# Reading a minibinder's interface with acyl carrier protein

The starting design is a helical minibinder of 93 residues, set against a largely helical face of Corynebacterium acyl carrier protein. All structures and binding effects described here are computed, not measured in a laboratory.

Target sequence: MAVVSPQLTLNIREIISSATGLTVDEVDPTKALTKDLGIDSLSMVDIAVRCEDAFGVRMDDGVMANLATAEDVAEFIASHATRGLPEA

Starting design: SYSVEENLERIKEVGGFSDEDIEELKNMVLKLDPPENNAIVAGIVYDDVELIMETGELDKFEAKAKKLEGHERYRNLLEIQKLVVRITRKALQ

Modelled complex:
Amino acid sequence: MAVVSPQLTLNIREIISSATGLTVDEVDPTKALTKDLGIDSLSMVDIAVRCEDAFGVRMDDGVMANLATAEDVAEFIASHATRGLPEA
Amino acid sequence: SYSVEENLERIKEVGGFSDEDIEELKNMVLKLDPPENNAIVAGIVYDDVELIMETGELDKFEAKAKKLEGHERYRNLLEIQKLVVRITRKALQ
Repeated sequence: MAVVSPQLTLNIREIISSATGLTVDEVDPTKALTKDLGIDSLSMVDIAVRCEDAFGVRMDDGVMANLATAEDVAEFIASHATRGLPEA
Repeated sequence: SYSVEENLERIKEVGGFSDEDIEELKNMVLKLDPPENNAIVAGIVYDDVELIMETGELDKFEAKAKKLEGHERYRNLLEIQKLVVRITRKALQ
């Protein structure tokens, strides 16, 4: 069971904000990134690249397709990161 | 989930695309490696086309594609999205 700190969730929302131009407050961690927040596939690629760089994870189109919300991204990062996780 | 052919039909149903442009899109999607991602990418393309047509924000989509140029890991998807920009612009004329 992966433990997702509030700080990690905030860091993911900040990455999404930077890639999309949405404010951090607009990136509700429970809302669907594509269908609810209107984030297109190119912005999703930008988010993926930023997460790979920040956390040392490997993401591809299949992983991206299965990560619907910022909360889902944070759970994936918590489970797979090799760097960049905030202190417990 | 939808197959490659099902997603191409969904794109055709959005409207405005020539058969030639749809065939070019199909050929690019089918060349992806590994091929098991083809259906996933075809679905991504449909979602992008639907959103662009709904919002009219093709110029913003194109700018994002240009910003991401050179990211080798996503090079094939980005090439497909460049084609999407070109054919969608034609469809919107």

Target residues are always labelled as such; all others belong to the binder. D48 on helix 3 and Q81 on helix 5 hydrogen-bond to target S41. Along helix 4, F61, K64, A65 and L68 gather around target L42, while K64 and K67 form salt bridges with target D40 and D46, respectively. The loop residue H71 rests on target V49. On helix 5, R73 pairs with target E52, Y74 lies against target V45 and V49, and L77 meets target D61.

Each trial alters the running best, which at first is this design.

## Trial 1: L51W/R73K

After L51W/R73K, the predicted affinity for the target is lower. L51 only grazes target G38 and D40, while R73 has its salt bridge to target E52. Tryptophan may crowd the edge, or lysine may pair less well, but the variant has no reliable pose to inspect.

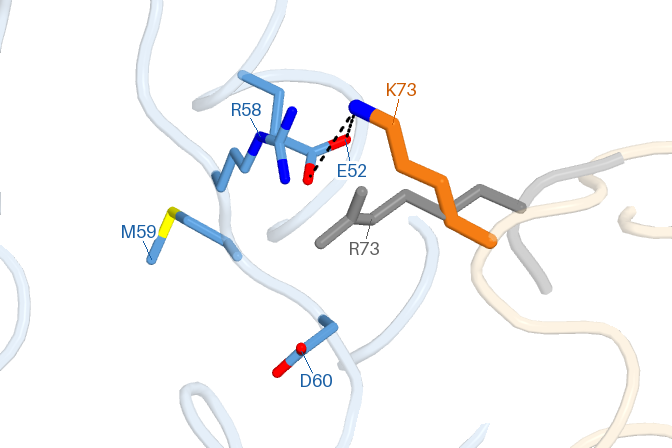
R73K beside target E52, R58, M59 and D60, with the old side chain in gray, the new one in orange and target residues in blue. In every panel, a dashed line is a polar contact in that particular model; only those that persist from model to model count as bonds in the text.

## Trial 2: K67Y

The K67Y variant is predicted to bind less strongly. Its placement is uncertain, but neutral tyrosine cannot replace lysine's salt bridge to target D46, which plausibly explains the loss.

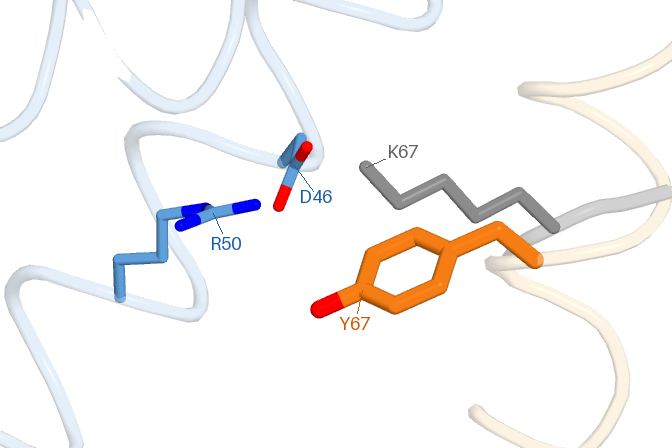
K67Y with target D46 and R50.

## Trial 3: F61Y/R73L/L78V

Carrying F61Y/R73L/L78V, the modelled complex appears less stable than the running best. The changes add a hydroxyl to the ring lying on target D40 and L42, remove the charge facing target E52, and shorten a side chain near target L42. No dependable pose emerges, and any of them could be responsible.

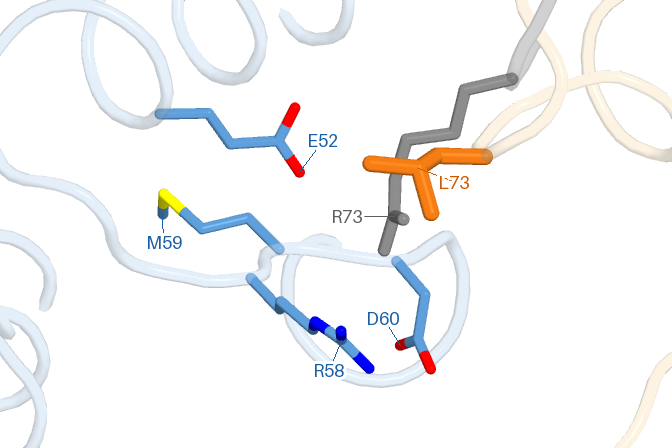
R73L with target E52, R58, M59 and D60.

## Trial 4: L78A

After L78A, the computed affinity is lower. L78 only brushes target L42, so direct contact explains little, and the variant cannot be placed with confidence. Perhaps leucine supports the binder's own helix packing, where alanine would leave a gap.

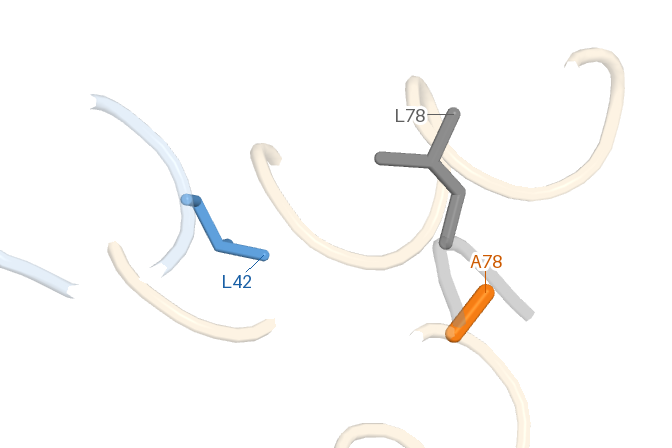
L78A with target L42.

## Trial 5: H71N

The H71N variant is expected to bind about as strongly. Histidine rests on target V49, which the smaller asparagine hardly reaches, suggesting that this contact contributes little. H71 stays.

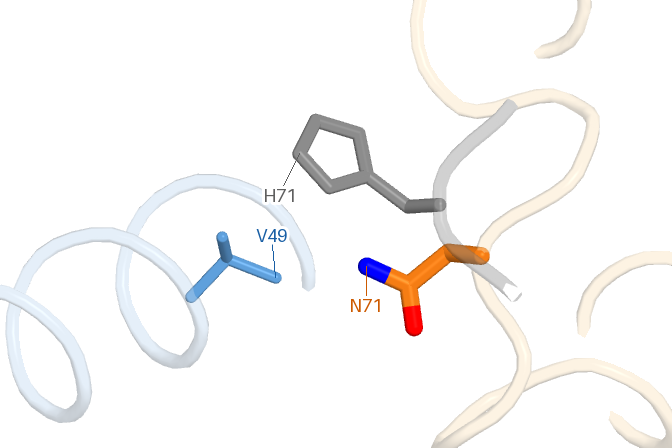
H71N with target V49.

## Trial 6: L77F

Carrying L77F, the modelled complex appears more stable than the running best. Leucine meets only target D61; phenylalanine keeps that contact and extends to target S41 and V45. The larger ring probably fills spare room and buries more nonpolar surface. L77F is carried forward.

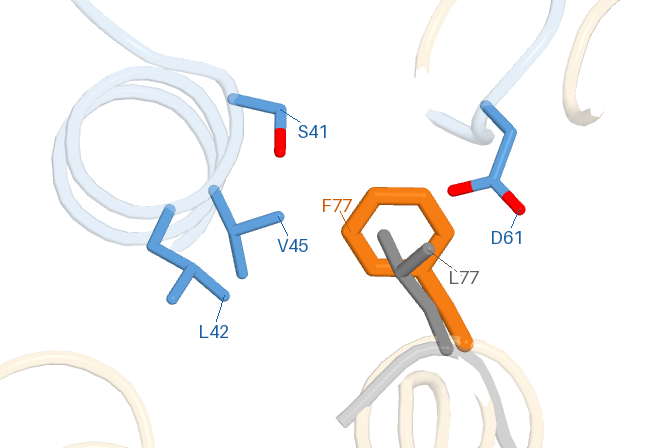
L77F with target S41, L42, V45 and D61.

## Trial 7: V41I

After V41I, the predicted affinity is about the same. Either side chain just skims target D61, so the extra methyl group seems to have little to do. Y74 gains a contact with target D60 without evident benefit, and V41 stays.

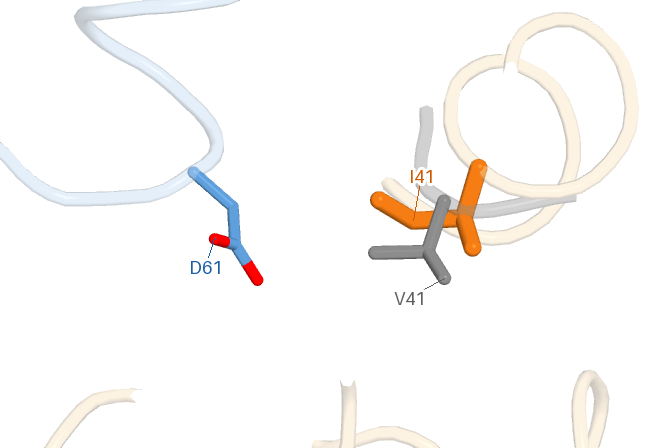
V41I with target D61.

## Trial 8: I40L/L51K/Q81H

The I40L/L51K/Q81H variant is predicted to bind less strongly. L40 remains on the fringe near target A65, K51 gains a hydrogen bond to the backbone of target G38, and H81 preserves glutamine's hydrogen bond to target S41. These contacts do not explain the decline, and the changes are dropped.

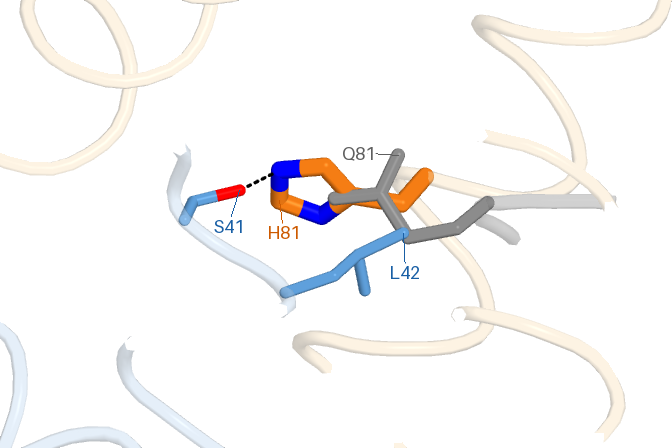
Q81H with target S41 and L42.

## Trial 9: N37M/A65L/Y74W

With N37M/A65L/Y74W, the computed complex appears more stable than the running best. M37 reaches target D61, where asparagine has no lasting contact. L65 sits against target L42, which alanine by now only grazes. W74 gives up tyrosine's contact with target V49 and its hydrogen bonds to target E52 and M59, but retains target V45 and spreads onto target D60, D61 and M64.

Broader packing seems to outweigh the lost hydrogen bonds, although no single change can take the credit. All three are carried forward.

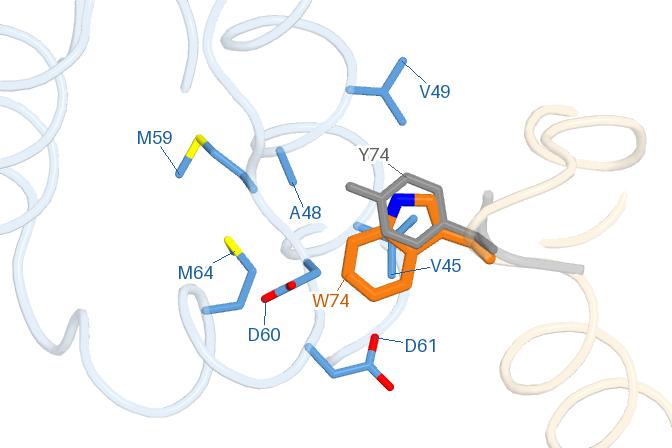
Y74W with target V45, A48, V49, M59, D60, D61 and M64.

## Trial 10: E13K/H71Q

After E13K/H71Q, the expected affinity is essentially unchanged. The charge reversal on helix 1 lies outside the interface, and glutamine rests on target V49 as histidine does. New contacts from M37 to target G62 and from W74 to target A48 bring no clear gain, so the running best stands.

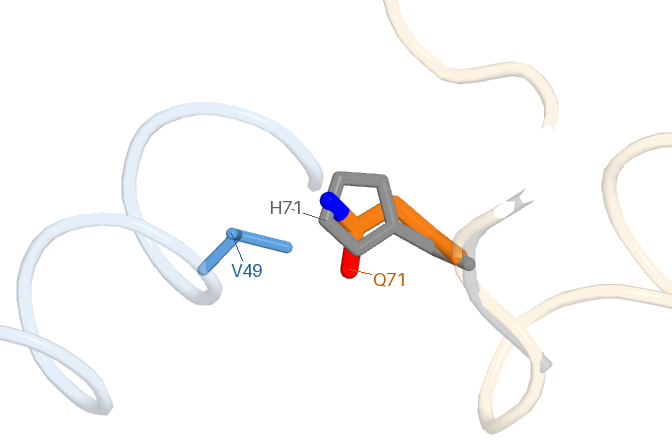
H71Q with target V49.

## Trial 11: D48Y/F61Y/R73K

The D48Y/F61Y/R73K variant is predicted to bind far less strongly. Y61 still covers target D40 and L42, and K73 still pairs with target E52. Y48, however, loses aspartate's hydrogen bonds to the backbone and side chain of target S41, and Q81 also lets go of target S41 and L42. Disruption of this polar anchor is the likeliest cause, though D48Y is not tested alone.

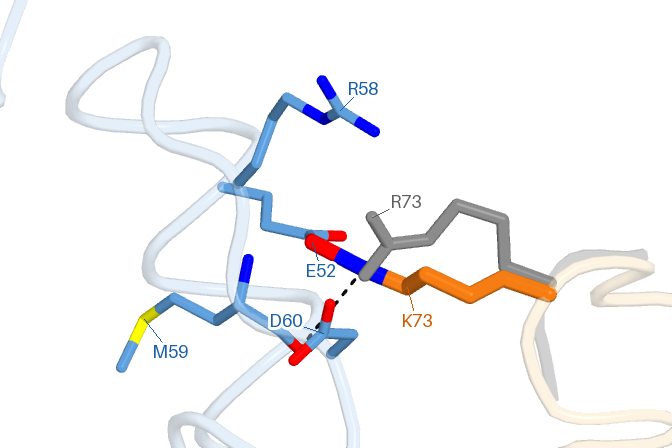
R73K with target E52, R58, M59 and D60.

## Trial 12: D33M/H71Q

Carrying D33M/H71Q, the modelled complex appears more stable than the running best. Q71 maintains the contact with target V49, and the loop residue M33 just brushes target D61, where aspartate makes no steady contact.

So small a difference in contacts explains little. Removing a negative charge near an acidic surface may help, which would fit the neutral result of E13K/H71Q, but neither change is isolated. Both are carried forward.

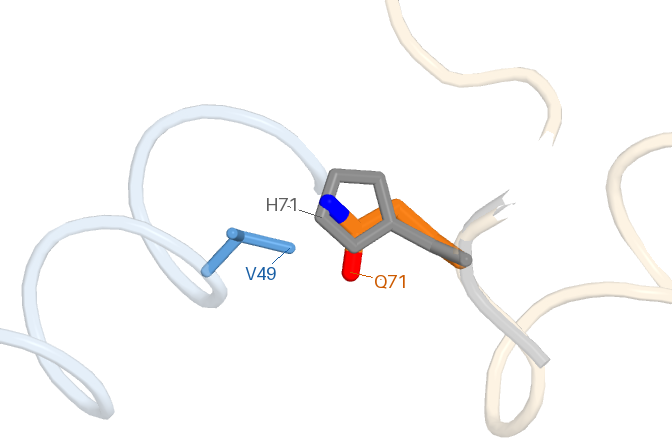
H71Q beside target V49.

## Trial 13: L68R

After L68R, the computed affinity is lower. Leucine lies across target L42, V45 and D46. Arginine trades target L42 for target V49 and forms a salt bridge with target D46, as does K67, but both come near the positive target R50. Repulsion and poorer hydrophobic packing probably cost more than the salt bridges return.

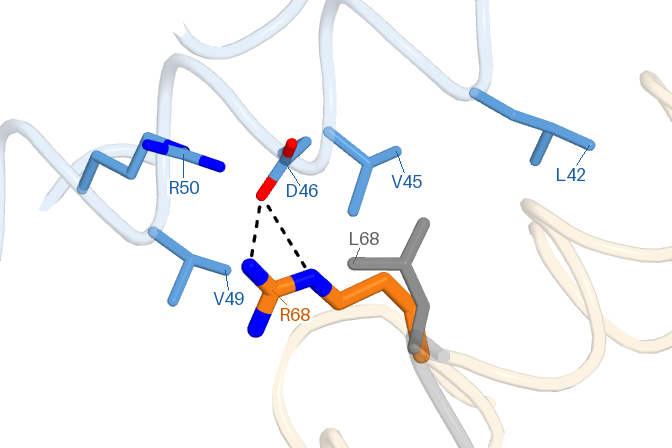
L68R with target L42, V45, D46, V49 and R50.

## Trial 14: Y2L/N38Q

The Y2L/N38Q variant is expected to bind about as strongly. Neither position engages the target steadily, before or after, and the changes are not kept.

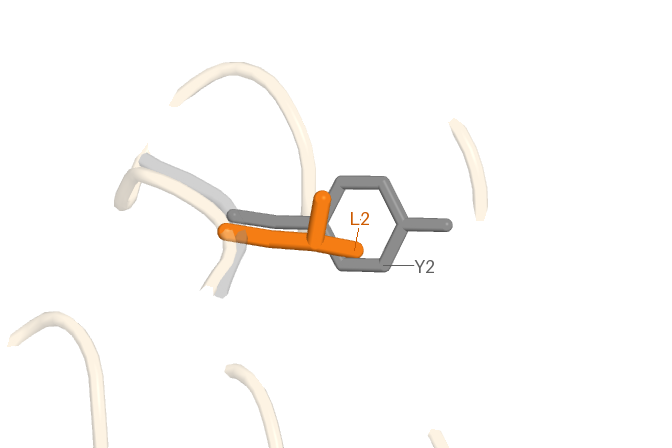
Y2L, with no target residue close enough to draw.

## Trial 15: E36G/N38Q

With E36G/N38Q, the modelled complex appears about as stable as the running best. Both positions lie on helix 3 without lasting target contact. Even glycine, which often weakens a helix, seems tolerated, but neither change is adopted.

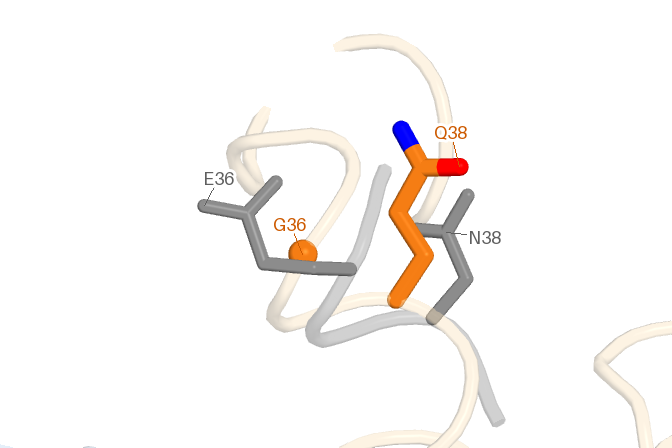
E36G/N38Q, with no target residue close enough to draw.

## Trial 16: D48R/K64F

After D48R/K64F, the predicted affinity is far lower. Arginine replaces the carboxylate that holds target S41, while phenylalanine can form neither lysine's salt bridge to target D40 nor its hydrogen bond to target S43. No trustworthy pose results, and either loss could contribute.

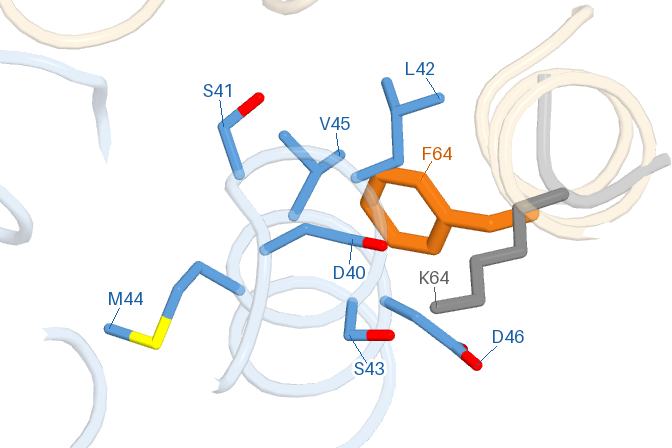
K64F, laid onto the earlier design's pose, with target D40 through D46.

## Trial 17: D48M/Q81R

The D48M/Q81R variant is predicted to bind far less strongly. Both hydrogen-bond partners of target S41 are replaced, one by a nonpolar side chain and the other by a long, positive one, and the pose becomes uncertain. Every variant lacking D48 falls steeply, which implicates that aspartate, although each carries other changes too.

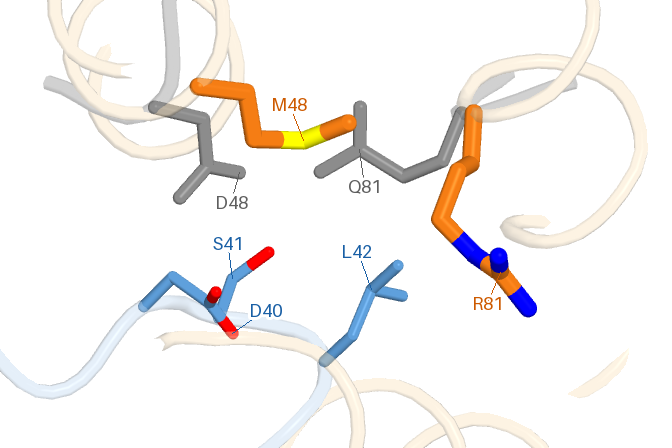
D48M/Q81R, laid onto the earlier design's pose, with target D40, S41 and L42.

## Trial 18: L25I

Carrying L25I, the computed complex appears about as stable as the running best. This conservative swap on helix 2 is outside the interface. K67 comes near target R50 without apparent cost, and L25 stays.

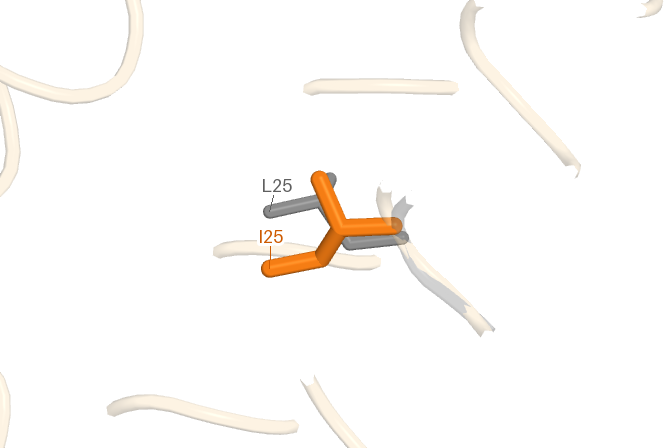
L25I, with no target residue close enough to draw.

## Trial 19: D21S/M33Q/W74F

After D21S/M33Q/W74F, the expected affinity is about the same. Position 21 stays clear of the target, and Q33 skims target D61 as methionine does. F74 keeps tryptophan's contacts with target V45, A48, D60 and D61 but misses target M64, while M37 leaves target D61. A smaller aromatic ring thus seems adequate in this combination. The running best is unchanged.

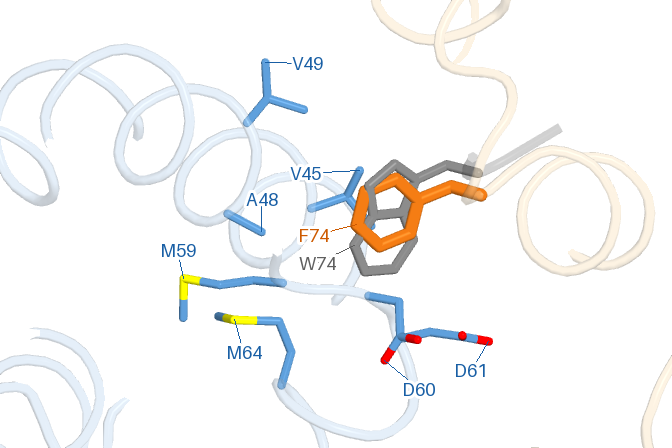
W74F with target V45, A48, V49, M59, D60, D61 and M64.

## The resulting design

The overall best comes from trial 12 and carries D33M/N37M/A65L/H71Q/Y74W/L77F. It is predicted to bind far more strongly than the starting design, and its interface is modelled with confidence.

Final design: SYSVEENLERIKEVGGFSDEDIEELKNMVLKLMPPEMNAIVAGIVYDDVELIMETGELDKFEAKLKKLEGQERWRNFLEIQKLVVRITRKALQ

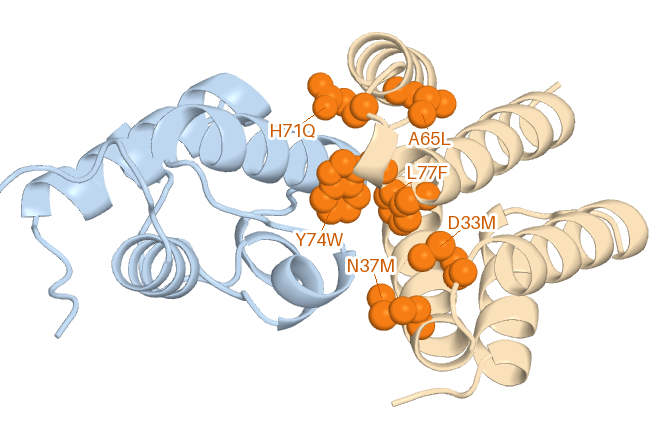
The whole final complex, with the target in pale blue, the binder in pale orange and side chains that differ from the start as orange spheres.

## What this target wants from a binder

The predictions favor a polar anchor beside a well-filled hydrophobic patch. The anchor consists of D48 and Q81, which hydrogen-bond to target S41, and K64, which engages target D40 and S43. Around target L42 and V45, the favored side chains are large and nonpolar: F61, L65, L68, F77, and tryptophan or phenylalanine at position 74, with L78 as probable support.

At the rim, R73 complements target E52, and an uncharged residue at position 33 may suit the area around target D61. Position 71 accepts several polar side chains, and the changes tried away from the interface offer no evident gain.

The predictions argue against replacing the anchor residues, especially D48, shrinking L78, or putting tyrosine in place of K67. They also disfavor arginine at position 68, where a new salt bridge appears a poor trade for leucine's hydrophobic fit.